# Reading a minibinder's interface with a WYL domain

A phenylalanine on a β-strand, with an arginine-bearing stretch beside it, marked the binding site on a WYL domain-containing protein from Luteolibacter. Its partner was a helical minibinder of 94 residues. All structures and changes in binding came from a computational model that evaluated predicted interfaces, and none was measured.

Target sequence: MSVLSHASLDEIRRSINQRRRIRFIYRKVEVIAEPHLFGNFRKTRAFVLCAWTVHPEERWEYFRLAEMRDVDILLETFGAAREGFNPYDPKIEMVDTSVRI

Starting binder: PLEELRRAVAESPFGFNLLVLWYENHAEEIARSLSEEGREAYARAKEAAAPLFEAREKDEELSEEDHRRIEEFALHFIVAAGKAEEFVAFLRSN

The predicted pose of the binder on its target:
Amino acid sequence: MSVLSHASLDEIRRSINQRRRIRFIYRKVEVIAEPHLFGNFRKTRAFVLCAWTVHPEERWEYFRLAEMRDVDILLETFGAAREGFNPYDPKIEMVDTSVRI
Amino acid sequence: PLEELRRAVAESPFGFNLLVLWYENHAEEIARSLSEEGREAYARAKEAAAPLFEAREKDEELSEEDHRRIEEFALHFIVAAGKAEEFVAFLRSN
């Protein structure tokens, strides 16, 4: 019955800048991911995080910030950006924060 | 205060995004801050806007008119709930 906390902009920015894995609840599923690019999604103008998901599946995914809950910035870091990362992702209209490559 | 908020949103690089995020995070608090008549109006407006928010959850493309509808809905009830100063502070911190 606990109320899950909303993700903050600051948490996401820090995780990207520090290249740290994050764990959060998204649509009732636990996700562990490597946050790479944060900005507004062109189609909906929603804040989204583009991240390499490690759990539950290994894939690139877009997460709506408004639906991320209980974000926990883990001690684990990722080194270089994951293969396939495009910091100029055409689906992102304006970039807030990005992993540097 | 409504016109002032519209300007603040328009002048912020992520103004629309911040507005909708703030609204989504405070929707219940807005309800608690409204009069009985305000809550009835809010409930009707939320029902009318629900398809737009559902489309956003499904990553469906929205028209400019749909974006304006979402923006006006959120601004109206932020003002009605007496939350304008709190929202402007949020905009300015981001």
């Amino acid at each position: 019955m606990s109320v899950l906390s909303h993700a903050s902009l600051d948490e996401i920015r820090r995780s990207i800048n520090q290249r740290r894995r994050i764990r959060f609840i998204y649509r009732k599923v636990e996700v562990i991911a490597e946050p790479h690019l944060f900005g507004n999604f062109r189609k909906t103008r929603a804040f989204v995080l583009c991240a390499w998901t490690v759990h539950p599946e290994e894939r690139w995914e877009y997460f709506r910030l408004a639906e991320m809950r209980d974000v926990d910035i883990l001690l684990e870091t990722f080194g270089a950006a994951r293969e396939g990362f495009n910091p100029y992702d055409p689906k992102i209209e304006m970039v807030d924060t990005s992993v540097r490559i | 205060p409504l016109e002032e908020l519209r300007r603040a949103v328009a002048e912020s690089p992520f103004g629309f995004n911040l507005l909708v995020l703030w609204y989504e995070n405070h929707a219940e608090e807005i309800a608690r801050s409204l009069s009985e008549e305000g809550r009835e109006a809010y409930a009707r407006a939320k029902e009318a806007a629900a398809p737009l928010f559902e489309a956003r959850e499904k990553d469906e493309e929205l028209s400019e008119e749909d974006h304006r509808r979402i923006e006006e809905f959120a601004l109206h009830f932020i003002v009605a709930a007496g939350k304008a100063e709190e929202f402007v502070a949020f905009l300015r911190s981001n």

Every edit was made in the binder, and each mutant was compared with the parent, the best design up to that point.

## 1. N17R, L18N, R56D

Predicted affinity decreased sharply with N17R, L18N and R56D. In the binder's second helix, N17 had hydrogen-bonded to the backbone of target R45, and L18 had rested against target F47. Arginine reached target N40 and D96 but gave up that backbone bond, while the polar N18 only grazed F47. In the third helix, D56 lost the arginine's bond to the target T44 backbone. Any of these losses could have contributed.

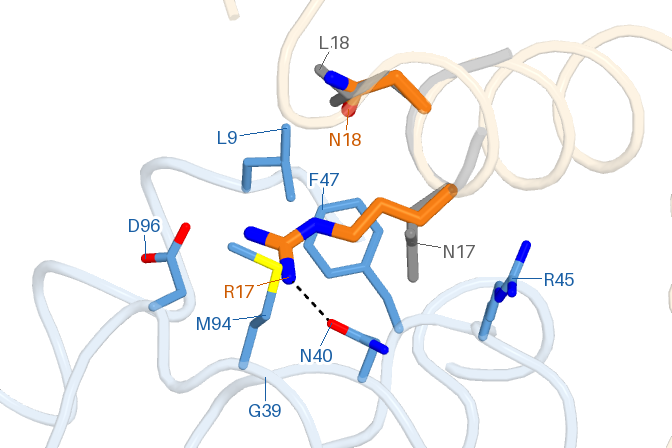
N17R and L18N near target N40, R45, F47 and D96, with old side chains gray, new ones orange and target residues blue. Here and below, any dashes link polar atoms that lie close in one sampled model; the discussion ignores those that don't recur across predictions.

## 2. E24K, D59F, E60K

Together, E24K, D59F and E60K were predicted to be very damaging. The model could not place this binder reliably, so its new contacts were unknown. Binder E24 had formed a salt bridge with target R64, and E60 had lain near target K43. Lysines there might have been repelled, and the effect of F59 could not be separated out.

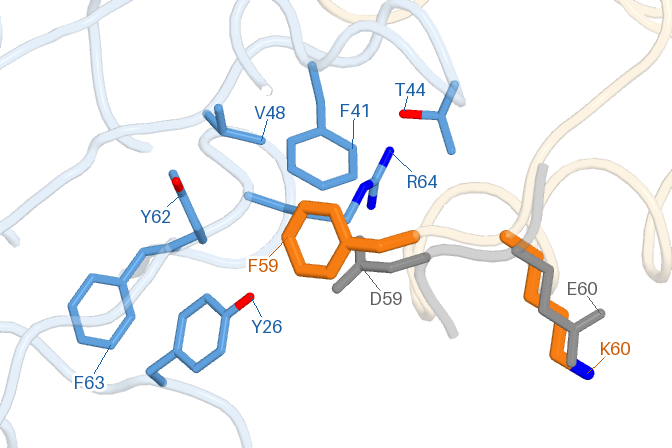
D59F and E60K with target F41, T44, V48, Y62 and R64.

## 3. F14I, R56V, E61D

F14I, R56V and E61D were predicted to diminish binding greatly. The binder's loop residue F14 had spanned target N40, F47, M94 and D96, whereas the smaller isoleucine reached only F47 and M94. V56 lost the bond to target T44, and D61 still lay against target K43. Reduced coverage at 14 and 56 was a plausible cause.

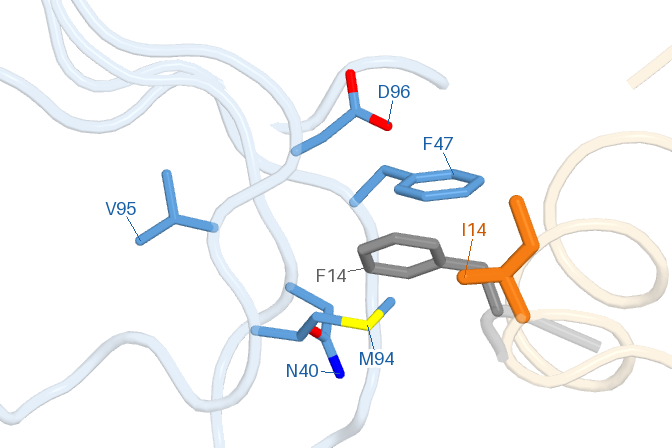
F14I among target N40, F47, M94 and D96.

## 4. E24W, H67F

Predicted affinity increased with E24W and H67F, and this mutant became the parent. In the binder's fourth helix, F67 lay against target T44 and R45 as histidine had, perhaps covering their nonpolar portions better. Binder R56 gained a bond to the R45 backbone. W24 surrendered the salt bridge with target R64 and merely brushed A66 and R69. This made F67 the likelier contributor, though neither edit was tested alone.

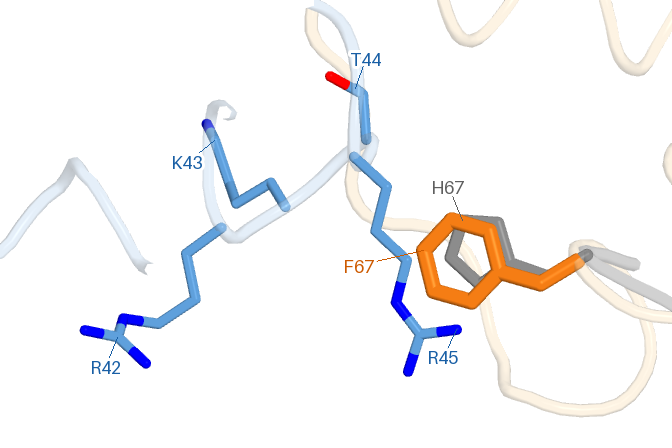
H67F beside target K43, T44 and R45.

## 5. N17H, W24Y, E61I

A large drop in predicted affinity followed N17H, W24Y and E61I. Histidine touched more of the target but lacked the bond to the R45 backbone. Y24 settled against target A66, while I61 drew away from target K43. Binder L21 also lost target F47, and binder L62 its backbone bond to K43, suggesting that the bulkier ring at 17 might have disturbed the fit.

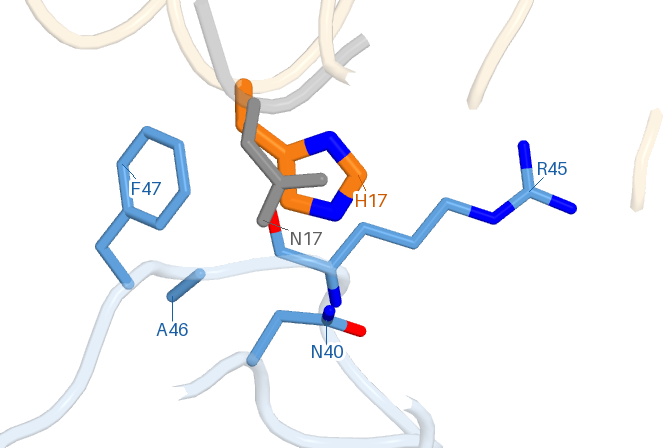
N17H with target N40, R45, A46 and F47.

## 6. R56L

R56L alone was predicted to be strongly damaging. Arginine had hydrogen-bonded to the backbone of target T44 and R45 and touched A46, while leucine kept only contact with T44. In this parent, those interactions apparently outweighed the cost of holding a positive charge near target R64.

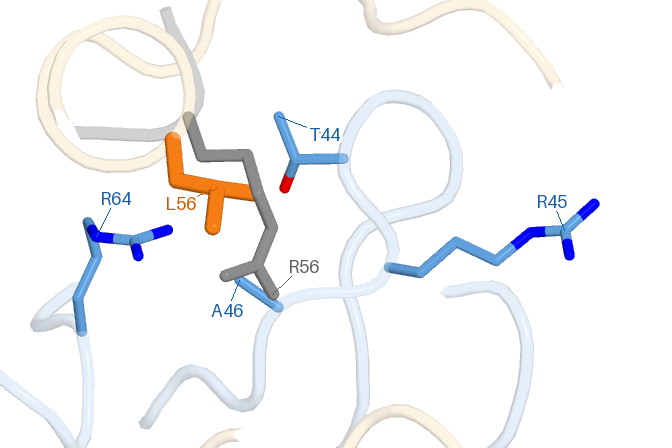
R56L with target T44, R45, A46 and R64.

## 7. R56F, E60L

Predicted affinity fell steeply with R56F and E60L. F56 leaned against target R45 and A46, but its ring could not replace the arginine's hydrogen bonds. L60, like the glutamate before it, scarcely reached the target. The binder also lost its N25 bond to target H6 and its L21 contact with F47, so the disturbance extended beyond the edits.

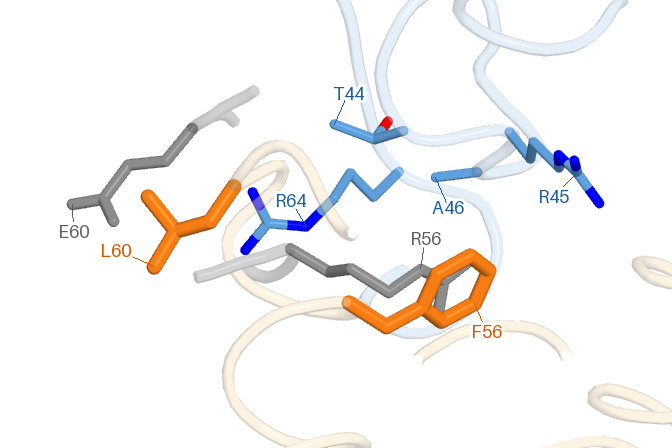
R56F and E60L near target T44, R45, A46 and R64.

## 8. E57W, E64Y

E57W with E64Y was predicted to diminish binding substantially. W57 lay against target E67, and its backbone bond moved from target R27 to R64. Binder E64 had paired with the charge of target R45, whereas tyrosine found no lasting partner. Either the shift or the lost salt bridge could have mattered.

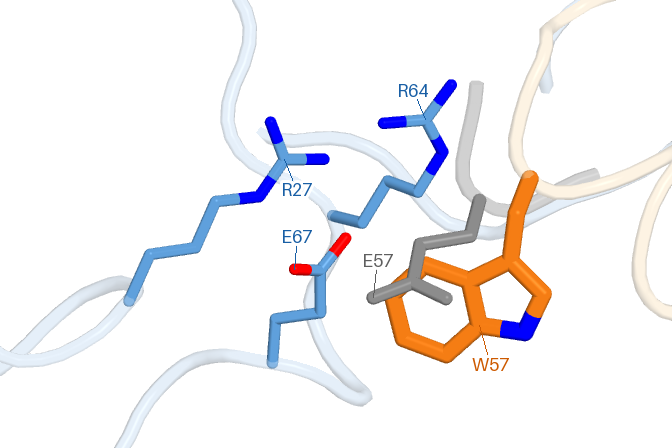
E57W with target R27, R64 and E67.

## 9. D59M, F67Y

D59M and F67Y lowered predicted affinity by a wide margin. M59 kept contact with target F41 and added R64, but lost a backbone bond to K43. Y67 still covered target T44 and R45 and made its own bond to the K43 backbone. These contacts did not explain so large a decrease.

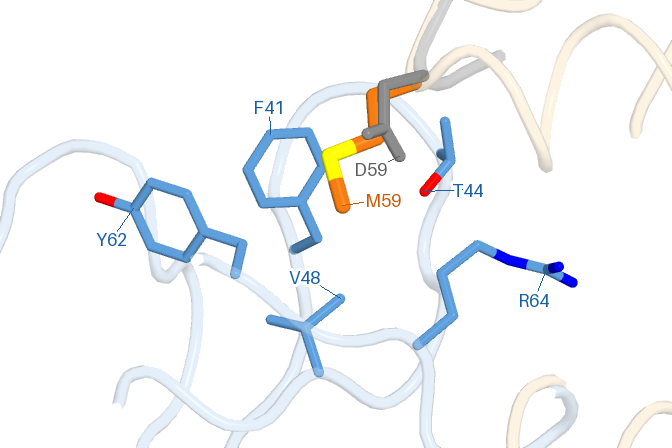
D59M with target F41, V48, Y62 and R64.

## 10. R56Y

The single edit R56Y was predicted to be highly damaging. Tyrosine touched target A46 and bonded through its backbone to R64, but the bonds to T44 and R45 disappeared. Binder E57 lost its hold on target R27, and binder D59 and E61 lost theirs on K43. The large ring seemed to have displaced the neighbouring loop.

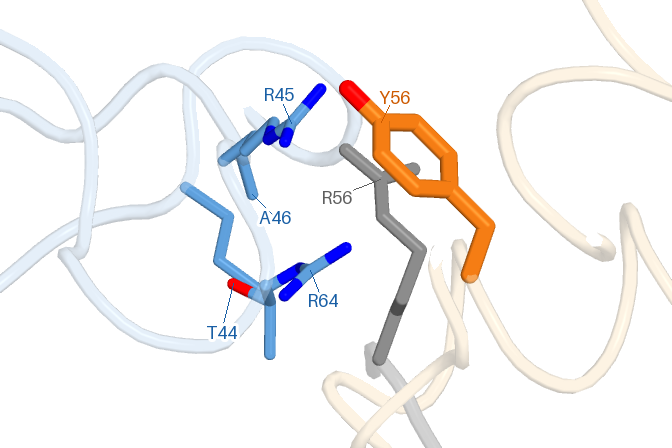
R56Y with target T44, R45, A46 and R64.

## 11. E57Y

E57Y was predicted to be tolerated, with about the same affinity, and the parent was retained. Tyrosine preserved the backbone bond to target R27, lay against R27 and E67, and removed a negative charge near E67. The lack of a gain suggested that this side chain mattered little while its backbone stayed in place.

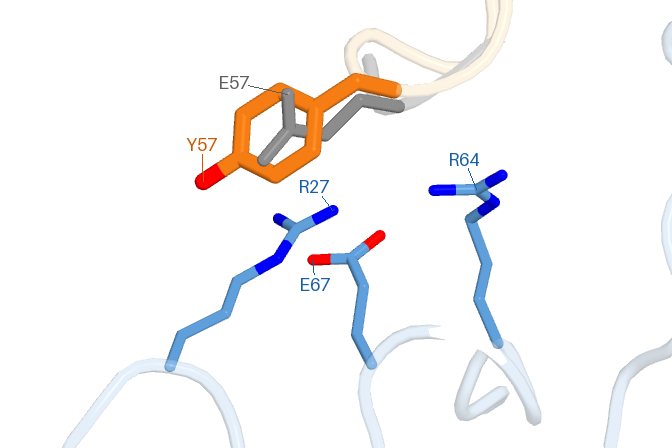
E57Y with target R27, R64 and E67.

## 12. W24N, R56L, N94Q

Predicted affinity decreased markedly with W24N, R56L and N94Q. N24 made no persistent contact, and Q94, at the binder's C-terminus, loosened its contact with target L9. L56 again lacked the bonds to the target T44 and R45 backbone. Since R56L had been damaging alone in this parent, it might have accounted for much of the loss.

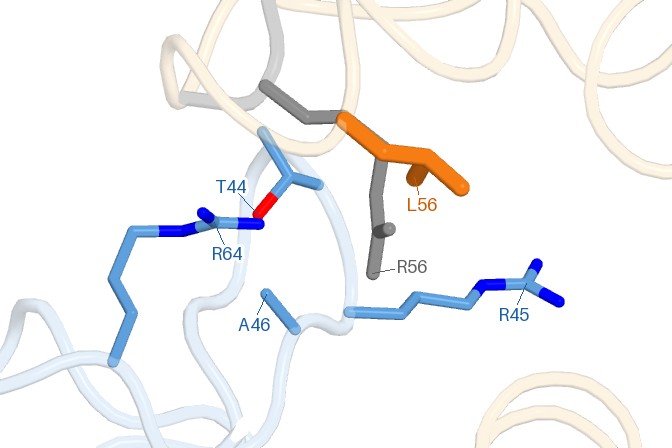
R56L alongside target T44, R45, A46 and R64.

## 13. F16W, N94G

The pair F16W and N94G was predicted to diminish binding severely. Binder F16 had lain against target R45, but tryptophan made no stable contact, and binder R56 lost its bond to the R45 backbone. G94 bonded through its backbone to target R13 but had no side chain to meet L9. Both sites lost packing, so neither could be singled out.

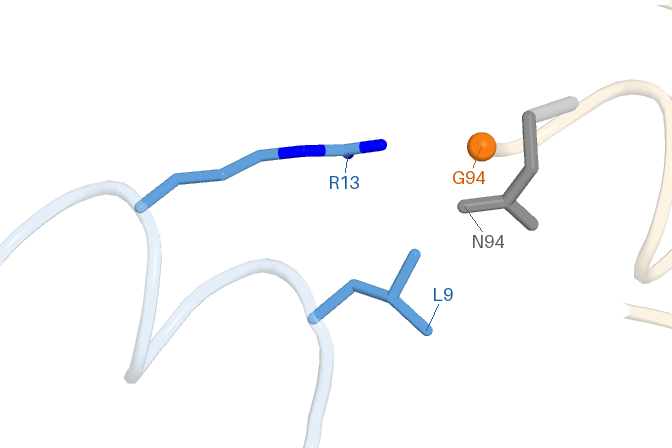
N94G with target L9 and R13.

## 14. N17S

N17S was predicted to boost binding and was carried into the parent. Serine kept the bond to the target R45 backbone and the contact with F47, and added a hydrogen bond to target N40. A short hydroxyl side chain apparently suited this spot, satisfying both polar partners where arginine and histidine had not.

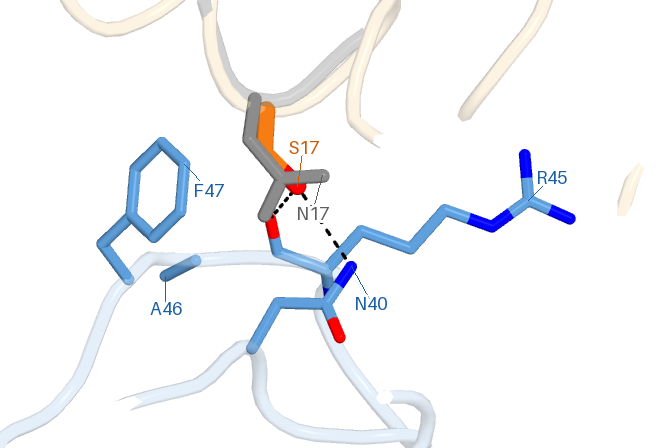
N17S with target N40, R45, A46 and F47.

## 15. W24E, R56L, D59F

The combination of W24E, R56L and D59F was predicted to be advantageous, and it became the parent. E24 restored the salt bridge with target R64 and touched A66. In the binder's loop, aspartate 59 had met only target F41, whereas phenylalanine reached F41, V48, Y62 and R64, a patch offering aromatic and aliphatic surface. L56 touched only target T44.

R56L had been damaging alone, and D59F had appeared in mutant 2, so context evidently mattered. The new packing and salt bridge may have compensated for the arginine's lost bonds, but no edit could be credited individually.

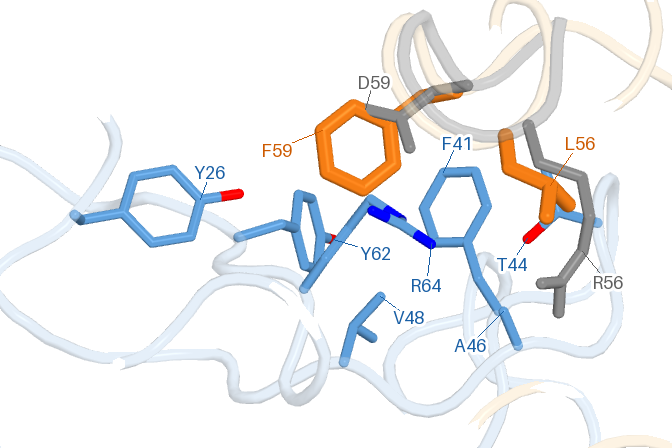
D59F and R56L with target F41, T44, V48, Y62 and R64.

## 16. P13V, F16W, E64L

Predicted affinity was essentially unchanged by P13V, F16W and E64L, so the parent stayed. V13 made firmer contact with target M94, and W16 this time rested against target R45. L64 gave up the salt bridge to R45, and binder F59 lost target V48. Gains and losses may have cancelled.

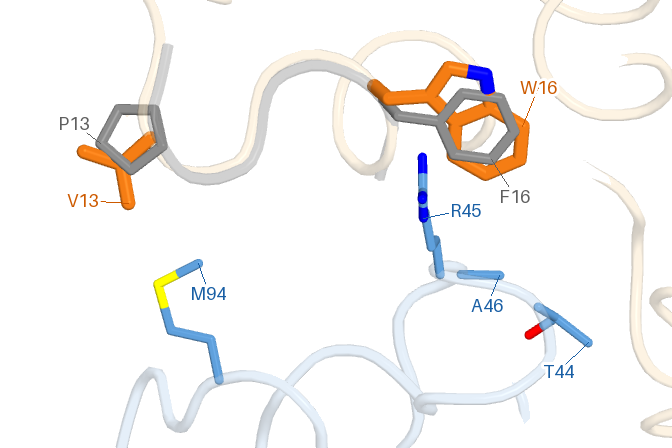
F16W and P13V with target T44, R45, A46 and M94.

## 17. P13R, F59Q, F67Y

P13R, F59Q and F67Y were predicted to be tolerated without improving on the parent, and were not kept. Binder R13 touched target M94 and bonded to the V95 backbone. Q59 retained target F41 and R64, lost V48 and bonded to the Y62 backbone, while Y67 added a bond to the target K43 backbone. New polar contacts perhaps offset the reduced packing.

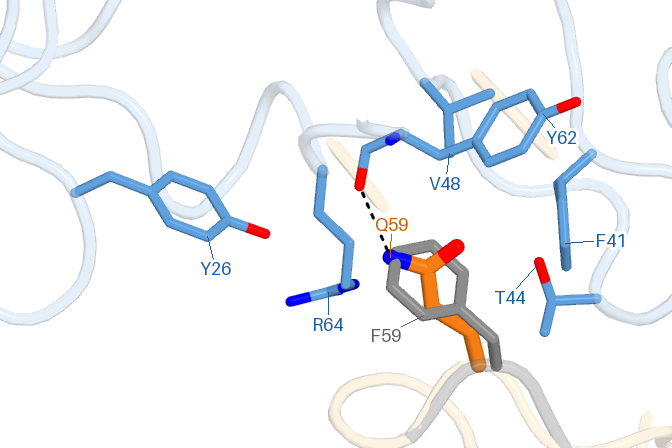
F59Q with target F41, V48, Y62 and R64.

## What the predictions favor

Mutant 15 was the best design, with a confidently modelled interface and far higher predicted affinity than the start. It differed from the start by N17S, R56L, D59F and H67F.

Final binder: PLEELRRAVAESPFGFSLLVLWYENHAEEIARSLSEEGREAYARAKEAAAPLFEALEKFEELSEEDFRRIEEFALHFIVAAGKAEEFVAFLRSN

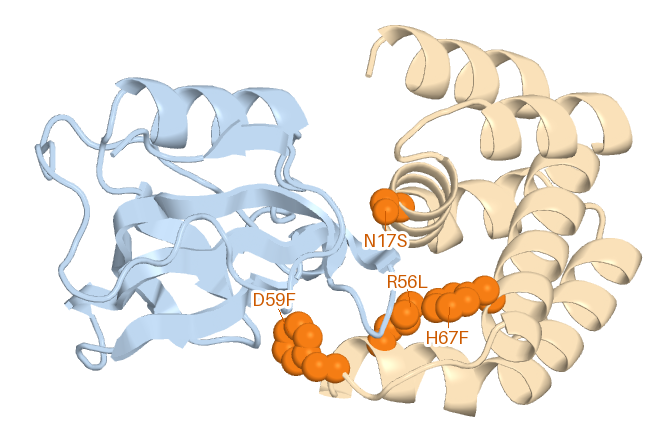
The whole final complex, with the target pale blue, the binder pale orange and the side chains that differ from the start as orange spheres.

The predictions favored hydrophobic binder residues around target F47, supplied by F14, L18 and L21, with a small hydrogen-bonding serine at 17 linking target N40 and the R45 backbone. They also favored designs with aromatic rings at 67, over target T44 and R45, and at 59, against target F41, V48 and Y62, although glutamine at 59 was tolerated in combination. Binder E24 and E64 complemented target R64 and R45, but neither salt bridge was indispensable.

The predictions argued against bulky residues at 17, rings at 56, smaller side chains at 14 and lysines facing the target's basic residues, though most of that evidence came from combined edits. They favored keeping binder R56 unless other changes made up for it: leucine there improved on its parent only in the company of E24 and F59.